Editing a minibinder against an HTH luxR-type protein

The target is an HTH luxR-type domain-containing protein from Bacteroidota.

Target sequence: MLNYIQNIKEGDHVSFEIVFKLWHKKVYAYFFKKTASEDQATELTQLAFIKLWNFKHTLSEEHPIDLQLFKIAKTTLLDYFRKLANDERNLKLYYHKAAGEVNEQDRSFETRQQLDQVLNVLPPTRKKVFVLNRLHGYSYKEISEQLSISPRTVEKHISLALKQLNSYSSIPAIIFLIRFLN

Starting binder: MSRERAIEYIVAMLIPFEDVSEEEAERAREVLERNMDEESLERLVRDLQEDPEKTSEAVLERIRRA

In silico complex, binder last:
């Protein structure tokens, strides 16, 4: 069994590309079954792999990469549905502001930078707890055991992280994965 | 892969695909421990890696019948 996780954590693009090639179609099928939309499945697949790369330092070497990838996919899907409802409301507010401005960019590197900026406002421990819970899908109990902190402390970190992050606009999709495909 | 790690992997993969509760995951663990030898568990792991959606659905259906 090849262990790509250590290589990916060290920033090895080749190992990341191998994982992408092995799993991207199965991740796409997961999202397509859940959304019934090719466009949504494409965007969510790209976002899931962008999250895998951007948060590679939090990957566990104790768990298989595909298990961790599909946990990221599930949390990505859940966040997407919550954001979809909020974006509809926010889009109405945007048009009522009437600047005539259209949400225009958020491809490639700008969106990736925005995601990094949003999470970098969190203190290191709070960021790790938030990423483990929201991105990797670990329960408060599992995080508590893994980090040797109380479940109440885990809950507090999550609550504070959500407060800090709510001041930011929606997290845009990032399409840097196309560069790894080509 | 040890028998215990194979069961852990199978049960953990049910969560993203089938939305099982923690209680249902624990029942699945018990069923797998009781009813499957190491070779059968390793085959399920390989099947999950090959087709996670189809295999997770089949595993959960089997668990619920047990």
């Amino acid at each position: 069994m090849l262990n790509y996780i250590q290589n990916i954590k060290e920033g090895d693009h080749v190992s990341f590309e191998i994982v992408f090639k092995l799993w991207h179609k199965k991740v796409y099928a997961y999202f397509f079954k859940k959304t019934a939309s090719e466009d949504q499945a494409t965007e969510l697949t790209q976002l899931a792999f962008i999250k895998l790369w951007n948060f590679k330092h939090t990957l566990s070497e104790e768990h298989p990469i595909d298990l961790q990838l599909f946990k990221i996919a599930k949390t990505t899907l859940l966040d997407y549905f919550r954001k979809l409802a909020n974006d509809e409301r926010n889009l109405k507010l945007y048009y009522h502001k009437a600047a005539g401005e259209v949400n225009e960019q958020d491809r490639s590197f700008e969106t990736r930078q925005q995601l990094d900026q949003v999470l970098n406002v969190l203190p290191p421990t709070r960021k790790k707890v938030f990423v483990l819970n929201r991105l990797h899908g670990y329960s408060y109990k599992e995080i508590s055991e893994q980090l040797s902190i109380s479940p109440r402390t885990v809950e507090k970190h999550i609550s504070l992280a959500l407060k800090q992050l709510n001041s930011y606009s929606s997290i845009p999709a990032i399409i840097f994965l196309i560069r790894f495909l080509n | 892969m040890s028998r215990e790690r194979a069961i852990e992997y199978i049960v953990a993969m049910l969560i993203p695909f089938e939305d099982v509760s923690e209680e249902e995951a624990e029942r699945a663990r018990e069923v797998l421990e009781r009813n499957m030898d190491e070779e059968s568990l390793e085959r399920l792991v390989r099947d999950l890696q090959e087709d996670p959606e189809k295999t997770s659905e089949a595993v959960l259906e089997r668990i619920r019948r047990a």

Every structure and binding outcome here is a computational prediction, not a measurement.

Would one expect editing the binder's tyrosine 9 and phenylalanine 17 to histidine to weaken binding? Yes, weaker binding is predicted. Both sit in helix 1, but neither design can be placed reliably on the target, so contacts cannot explain the loss. The starting design remains the incumbent, the best so far.

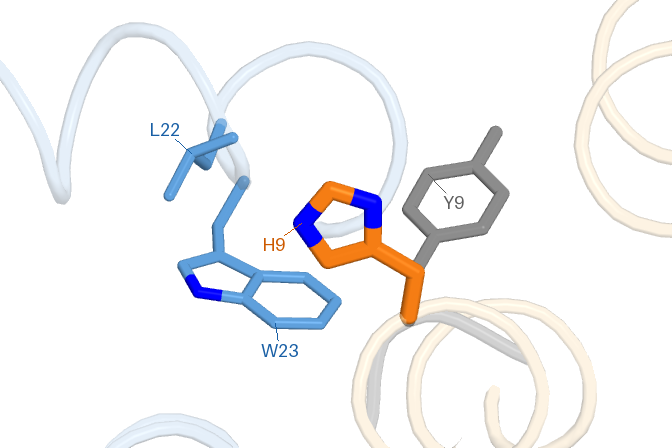
Tyrosine 9 to histidine near target Leu22 and Trp23, with the old side chain gray, the new one orange and target residues blue. These views use one predicted model apiece and draw its polar contacts as dashes; some don't hold up in repeat predictions, and the text doesn't count them.

Is binding worse with glutamine 49 to arginine and isoleucine 63 to valine? No, it is predicted to be better, and both edits carry forward. A credible pose appears, in which Arg49, in binder helix 3, lies against target Trp23, forms a salt bridge with target Asp66 and hydrogen-bonds through its backbone to target Lys26. Binder Val63, in helix 4, makes no lasting contact. Arginine is the likelier contributor, though this step does not separate the two.

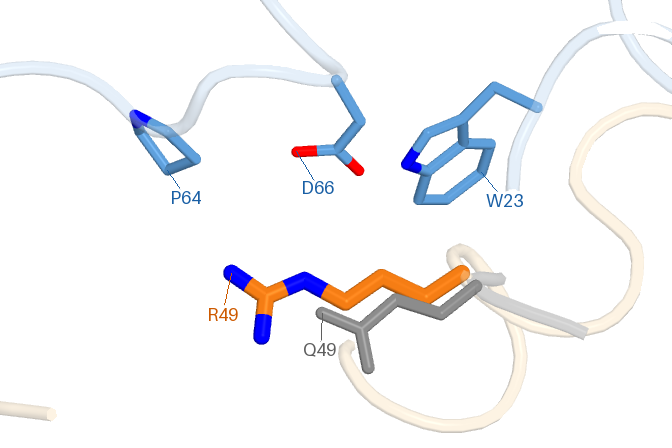
Glutamine 49 to arginine, with target Trp23, Pro64 and Asp66.

Where does glutamate 4 to arginine land relative to the incumbent? On par in the prediction, so it is not kept. Neither side chain at this helix 1 position engages the target consistently, which may be why reversing the charge matters little.

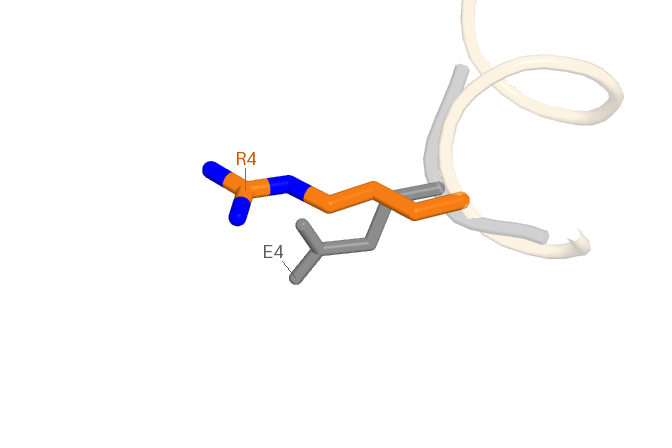
Glutamate 4 to arginine, with no target residue close enough to draw.

How would binding shift with the binder's glutamate 30 edited to arginine? It is predicted to stay about the same, and the incumbent stands. This helix 2 position has no stable contact either way. Elsewhere, the backbone of binder Phe17 loses its hydrogen bond to target Lys34, at no apparent cost.

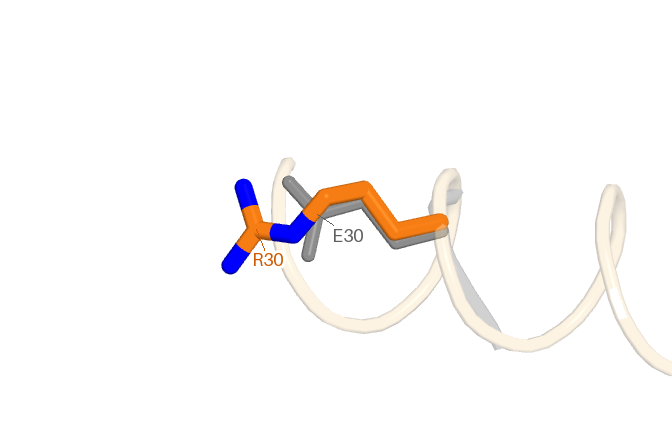
Glutamate 30 to arginine, with no target residue nearby.

Does editing isoleucine 15 to tyrosine and phenylalanine 17 to leucine hurt binding? No, the pair is predicted to help, and joins the incumbent. These helix 1 positions keep their roles: the backbone at 15 bonds to target Lys74, and the side chain at 17 rests on target Tyr30 and Phe70. Binder Pro52 gains contact with target Phe70, and binder Glu57 pairs with target Lys33. Neither edit can be credited alone.

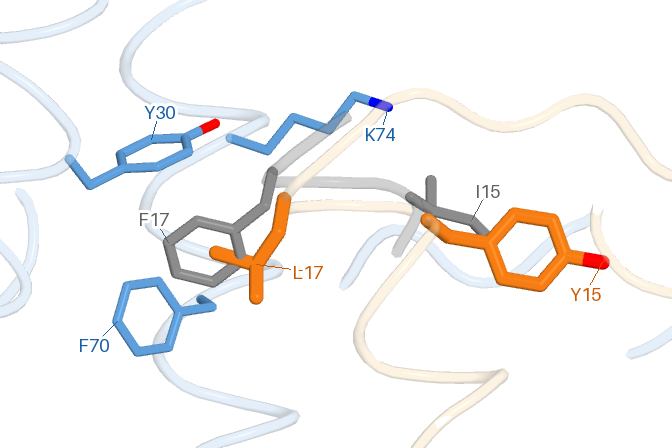
Isoleucine 15 to tyrosine and phenylalanine 17 to leucine, with target Tyr30, Phe70 and Lys74.

Would one anticipate weaker binding from alanine 12 to phenylalanine with aspartate 19 to tryptophan? Yes, far weaker binding is predicted, and both are dropped. Binder Ala12, in helix 1, sits against target Leu67, while binder Asp19, in a loop, forms a salt bridge with target Lys74. The variant has no dependable pose. Crowding at 12, the lost charge at 19, or both could be responsible.

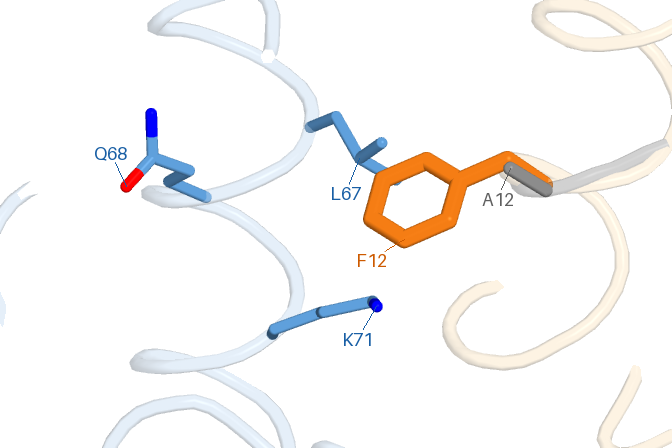
Alanine 12 to phenylalanine, with target Leu67, Gln68 and Lys71.

Is the glutamate 53 to arginine variant worse than the incumbent? Yes, far worse in the model, so it is discarded. Glu53, in binder helix 4, touches target Tyr30 and Lys33 and pairs with that lysine's charge. With arginine the placement becomes uncertain, plausibly because repulsion replaces attraction.

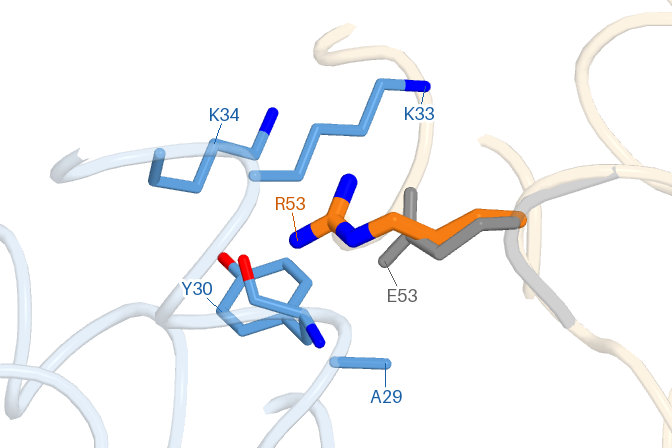
Glutamate 53 to arginine, with target Ala29, Tyr30, Lys33 and Lys34.

Where does leucine 17 to tyrosine land? Far below the incumbent in predicted binding, so leucine stays. Its packing against target Tyr30 and Phe70 gives way to an unreliable pose. Tyrosine brings a ring and a hydroxyl, and the hydroxyl may be costly to bury without a hydrogen-bond partner.

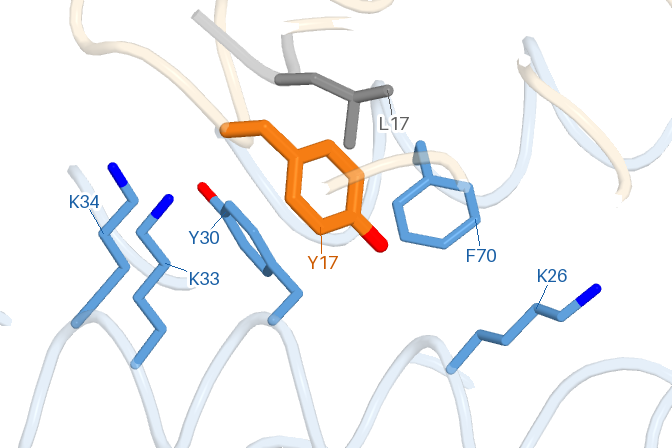
Leucine 17 to tyrosine, with target Tyr30, Phe70 and nearby lysines.

How would binding shift if the binder took on glutamate 53 to tyrosine? It is predicted to weaken, and glutamate stays. Tyrosine lies against target Ala29, Tyr30 and Lys33 but gives up the salt bridge to Lys33. Although binder Asp19 gains one with target Lys34, both edits at 53 suggest that its negative charge matters.

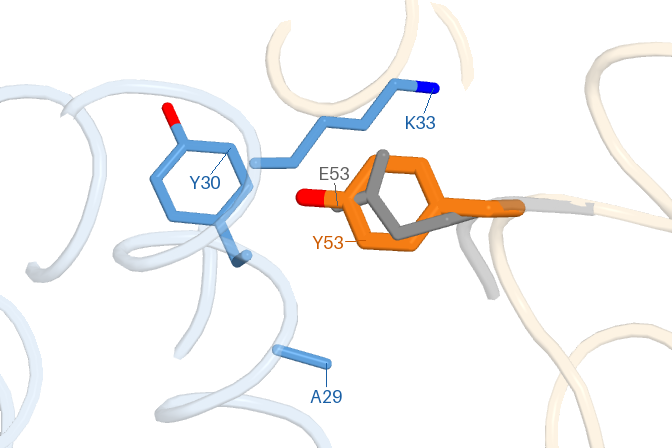
Glutamate 53 to tyrosine, with target Ala29, Tyr30 and Lys33.

Does arginine 49 to tyrosine hurt binding? Yes, predicted binding suffers greatly, and the edit is rejected. Arginine can both lie along target Trp23 and pair with target Asp66. Neutral tyrosine cannot form that salt bridge, which may explain why the model no longer settles on a pose.

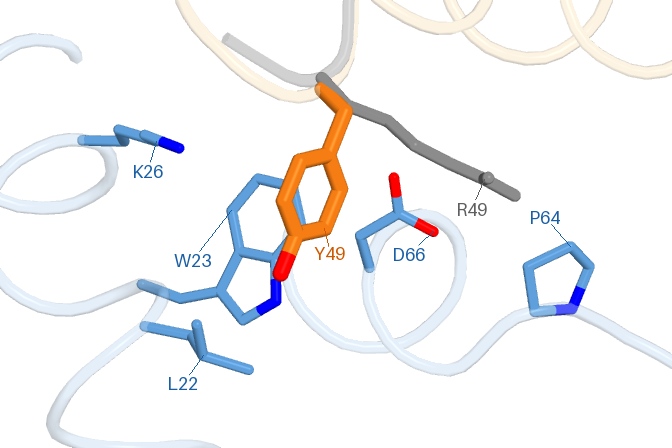
Arginine 49 to tyrosine, with target Trp23, Lys26 and Asp66.

Would one expect the leucine 17 to glutamate variant to bind less well? Yes, far weaker binding is expected, and the incumbent holds. No trustworthy pose remains. Placing a charge where leucine meets the rings of target Tyr30 and Phe70 probably sacrifices hydrophobic packing and strips water from the carboxylate.

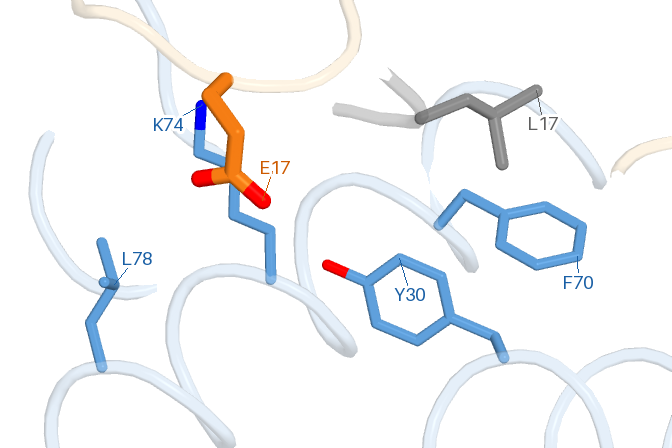
Leucine 17 to glutamate, with target Tyr30, Phe70, Lys74 and Leu78.

Is binding worse with proline 16 to valine? No, it is predicted to be comparable, so proline stays. Both residues at this helix 1 position touch target Phe70, Lys71 and Lys74. Valine loses the backbone hydrogen bond to target Tyr30, perhaps offset as binder Arg5 bonds to the backbone of target Glu62 and binder Asp19 pairs with target Lys34.

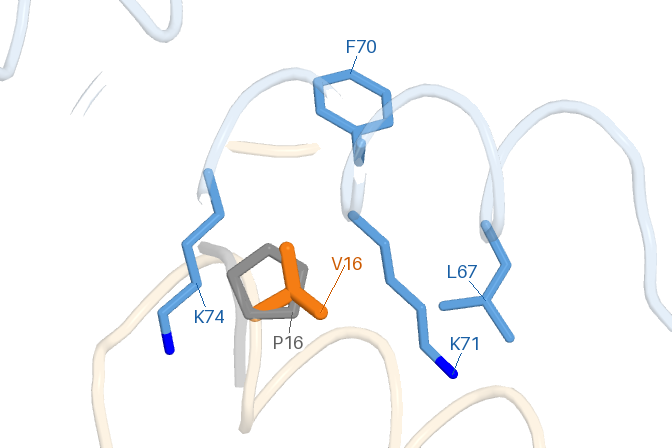
Proline 16 to valine, with target Leu67, Phe70, Lys71 and Lys74.

Where does alanine 12 to threonine land? Far below the incumbent in the prediction, so it is dropped. Both residues touch target Leu67, so the contacts do not explain the loss. The spot may be too tight or too nonpolar for a branched side chain bearing a hydroxyl.

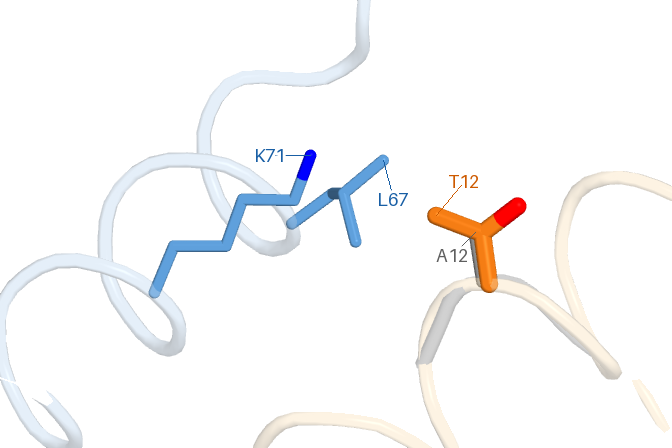
Alanine 12 to threonine, with target Leu67 and Lys71.

How would binding shift with proline 16 to isoleucine? It is predicted to strengthen, giving a new incumbent. Isoleucine loses proline's backbone bond to target Tyr30 but packs against that residue, as well as target Phe70, Lys71 and Lys74. Valine, one carbon smaller, lacks the Tyr30 contact, so reach may be the difference. Binder Tyr9 also gains contact with target Leu67, and binder Asp19 pairs with target Lys34, while binder Pro52 and Glu53 stop packing against target Phe70 and Tyr30, respectively.

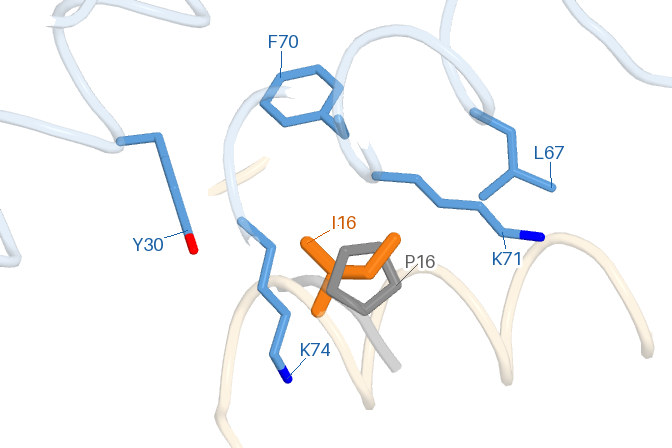
Proline 16 to isoleucine, with target Tyr30, Phe70, Lys71 and Lys74.

Does tyrosine 9 to tryptophan with glutamate 57 to aspartate hurt binding? Yes, predicted binding falls sharply, and neither edit is kept. In the incumbent, binder Tyr9 hydrogen-bonds to target Asp66 and rests on it and target Leu67, while binder Glu57, in helix 4, no longer holds a contact. The variant cannot be placed reliably. Trading tyrosine's hydroxyl for a bulkier ring is the likelier cause, though this step does not isolate it.

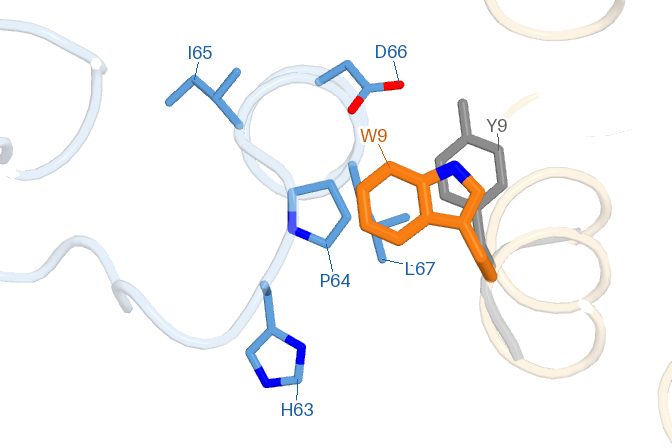
Tyrosine 9 to tryptophan, with target His63 through Leu67.

Would one anticipate weaker binding from leucine 17 to phenylalanine? No, better binding is predicted, and the original residue returns to the incumbent. Both residues meet target Tyr30 and Phe70 and bond through the backbone to target Lys34, but a nonpolar ring may fit those aromatic neighbours better. Binder Arg5 gains a salt bridge with target Glu62, binder Tyr15 settles against target Lys74, and the backbone of binder Ile16 bonds to target Tyr30. Binder Glu18 loses a salt bridge with target Lys33. The result hints that Tyr15 drove the earlier paired gain, though position 16 has since changed.

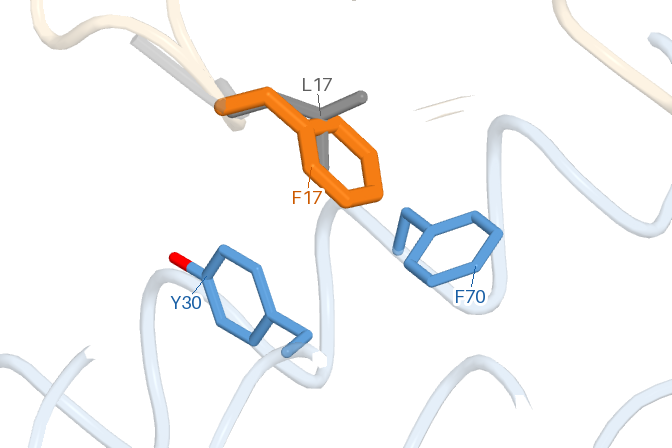
Leucine 17 to phenylalanine, with target Tyr30 and Phe70.

This design is the best overall and is predicted to bind far better than the start. It carries isoleucine 15 to tyrosine, proline 16 to isoleucine, glutamine 49 to arginine and isoleucine 63 to valine.

Final binder: MSRERAIEYIVAMLYIFEDVSEEEAERAREVLERNMDEESLERLVRDLREDPEKTSEAVLERVRRA

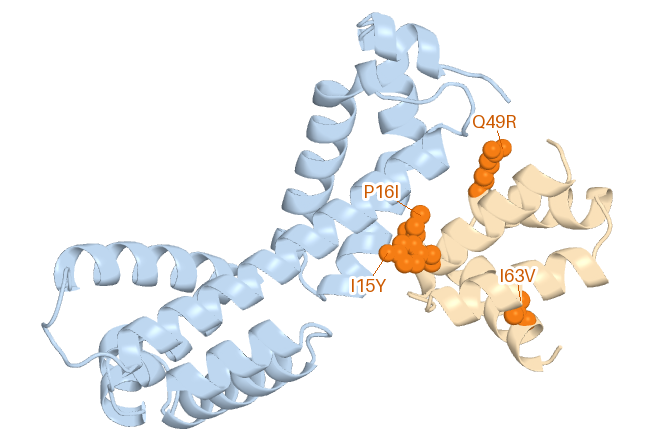
The final complex, with the target pale blue, the binder pale orange and side chains that differ from the start as orange spheres.

The predictions favor a binder whose helix 1 offers nonpolar side chains: isoleucine at 16 and phenylalanine at 17 against target Tyr30 and Phe70, and a small alanine at 12 against target Leu67. Around these they favor complementary charges, chiefly arginine at 49 for target Asp66 and Trp23, and glutamate at 53 for target Lys33. Tyrosines at 9 and 15 and aspartate at 19 also hold modelled contacts, but are tested only in paired edits. The predictions argue against polar or charged groups at 17, added bulk at 12, and giving up the charge at 49 or 53.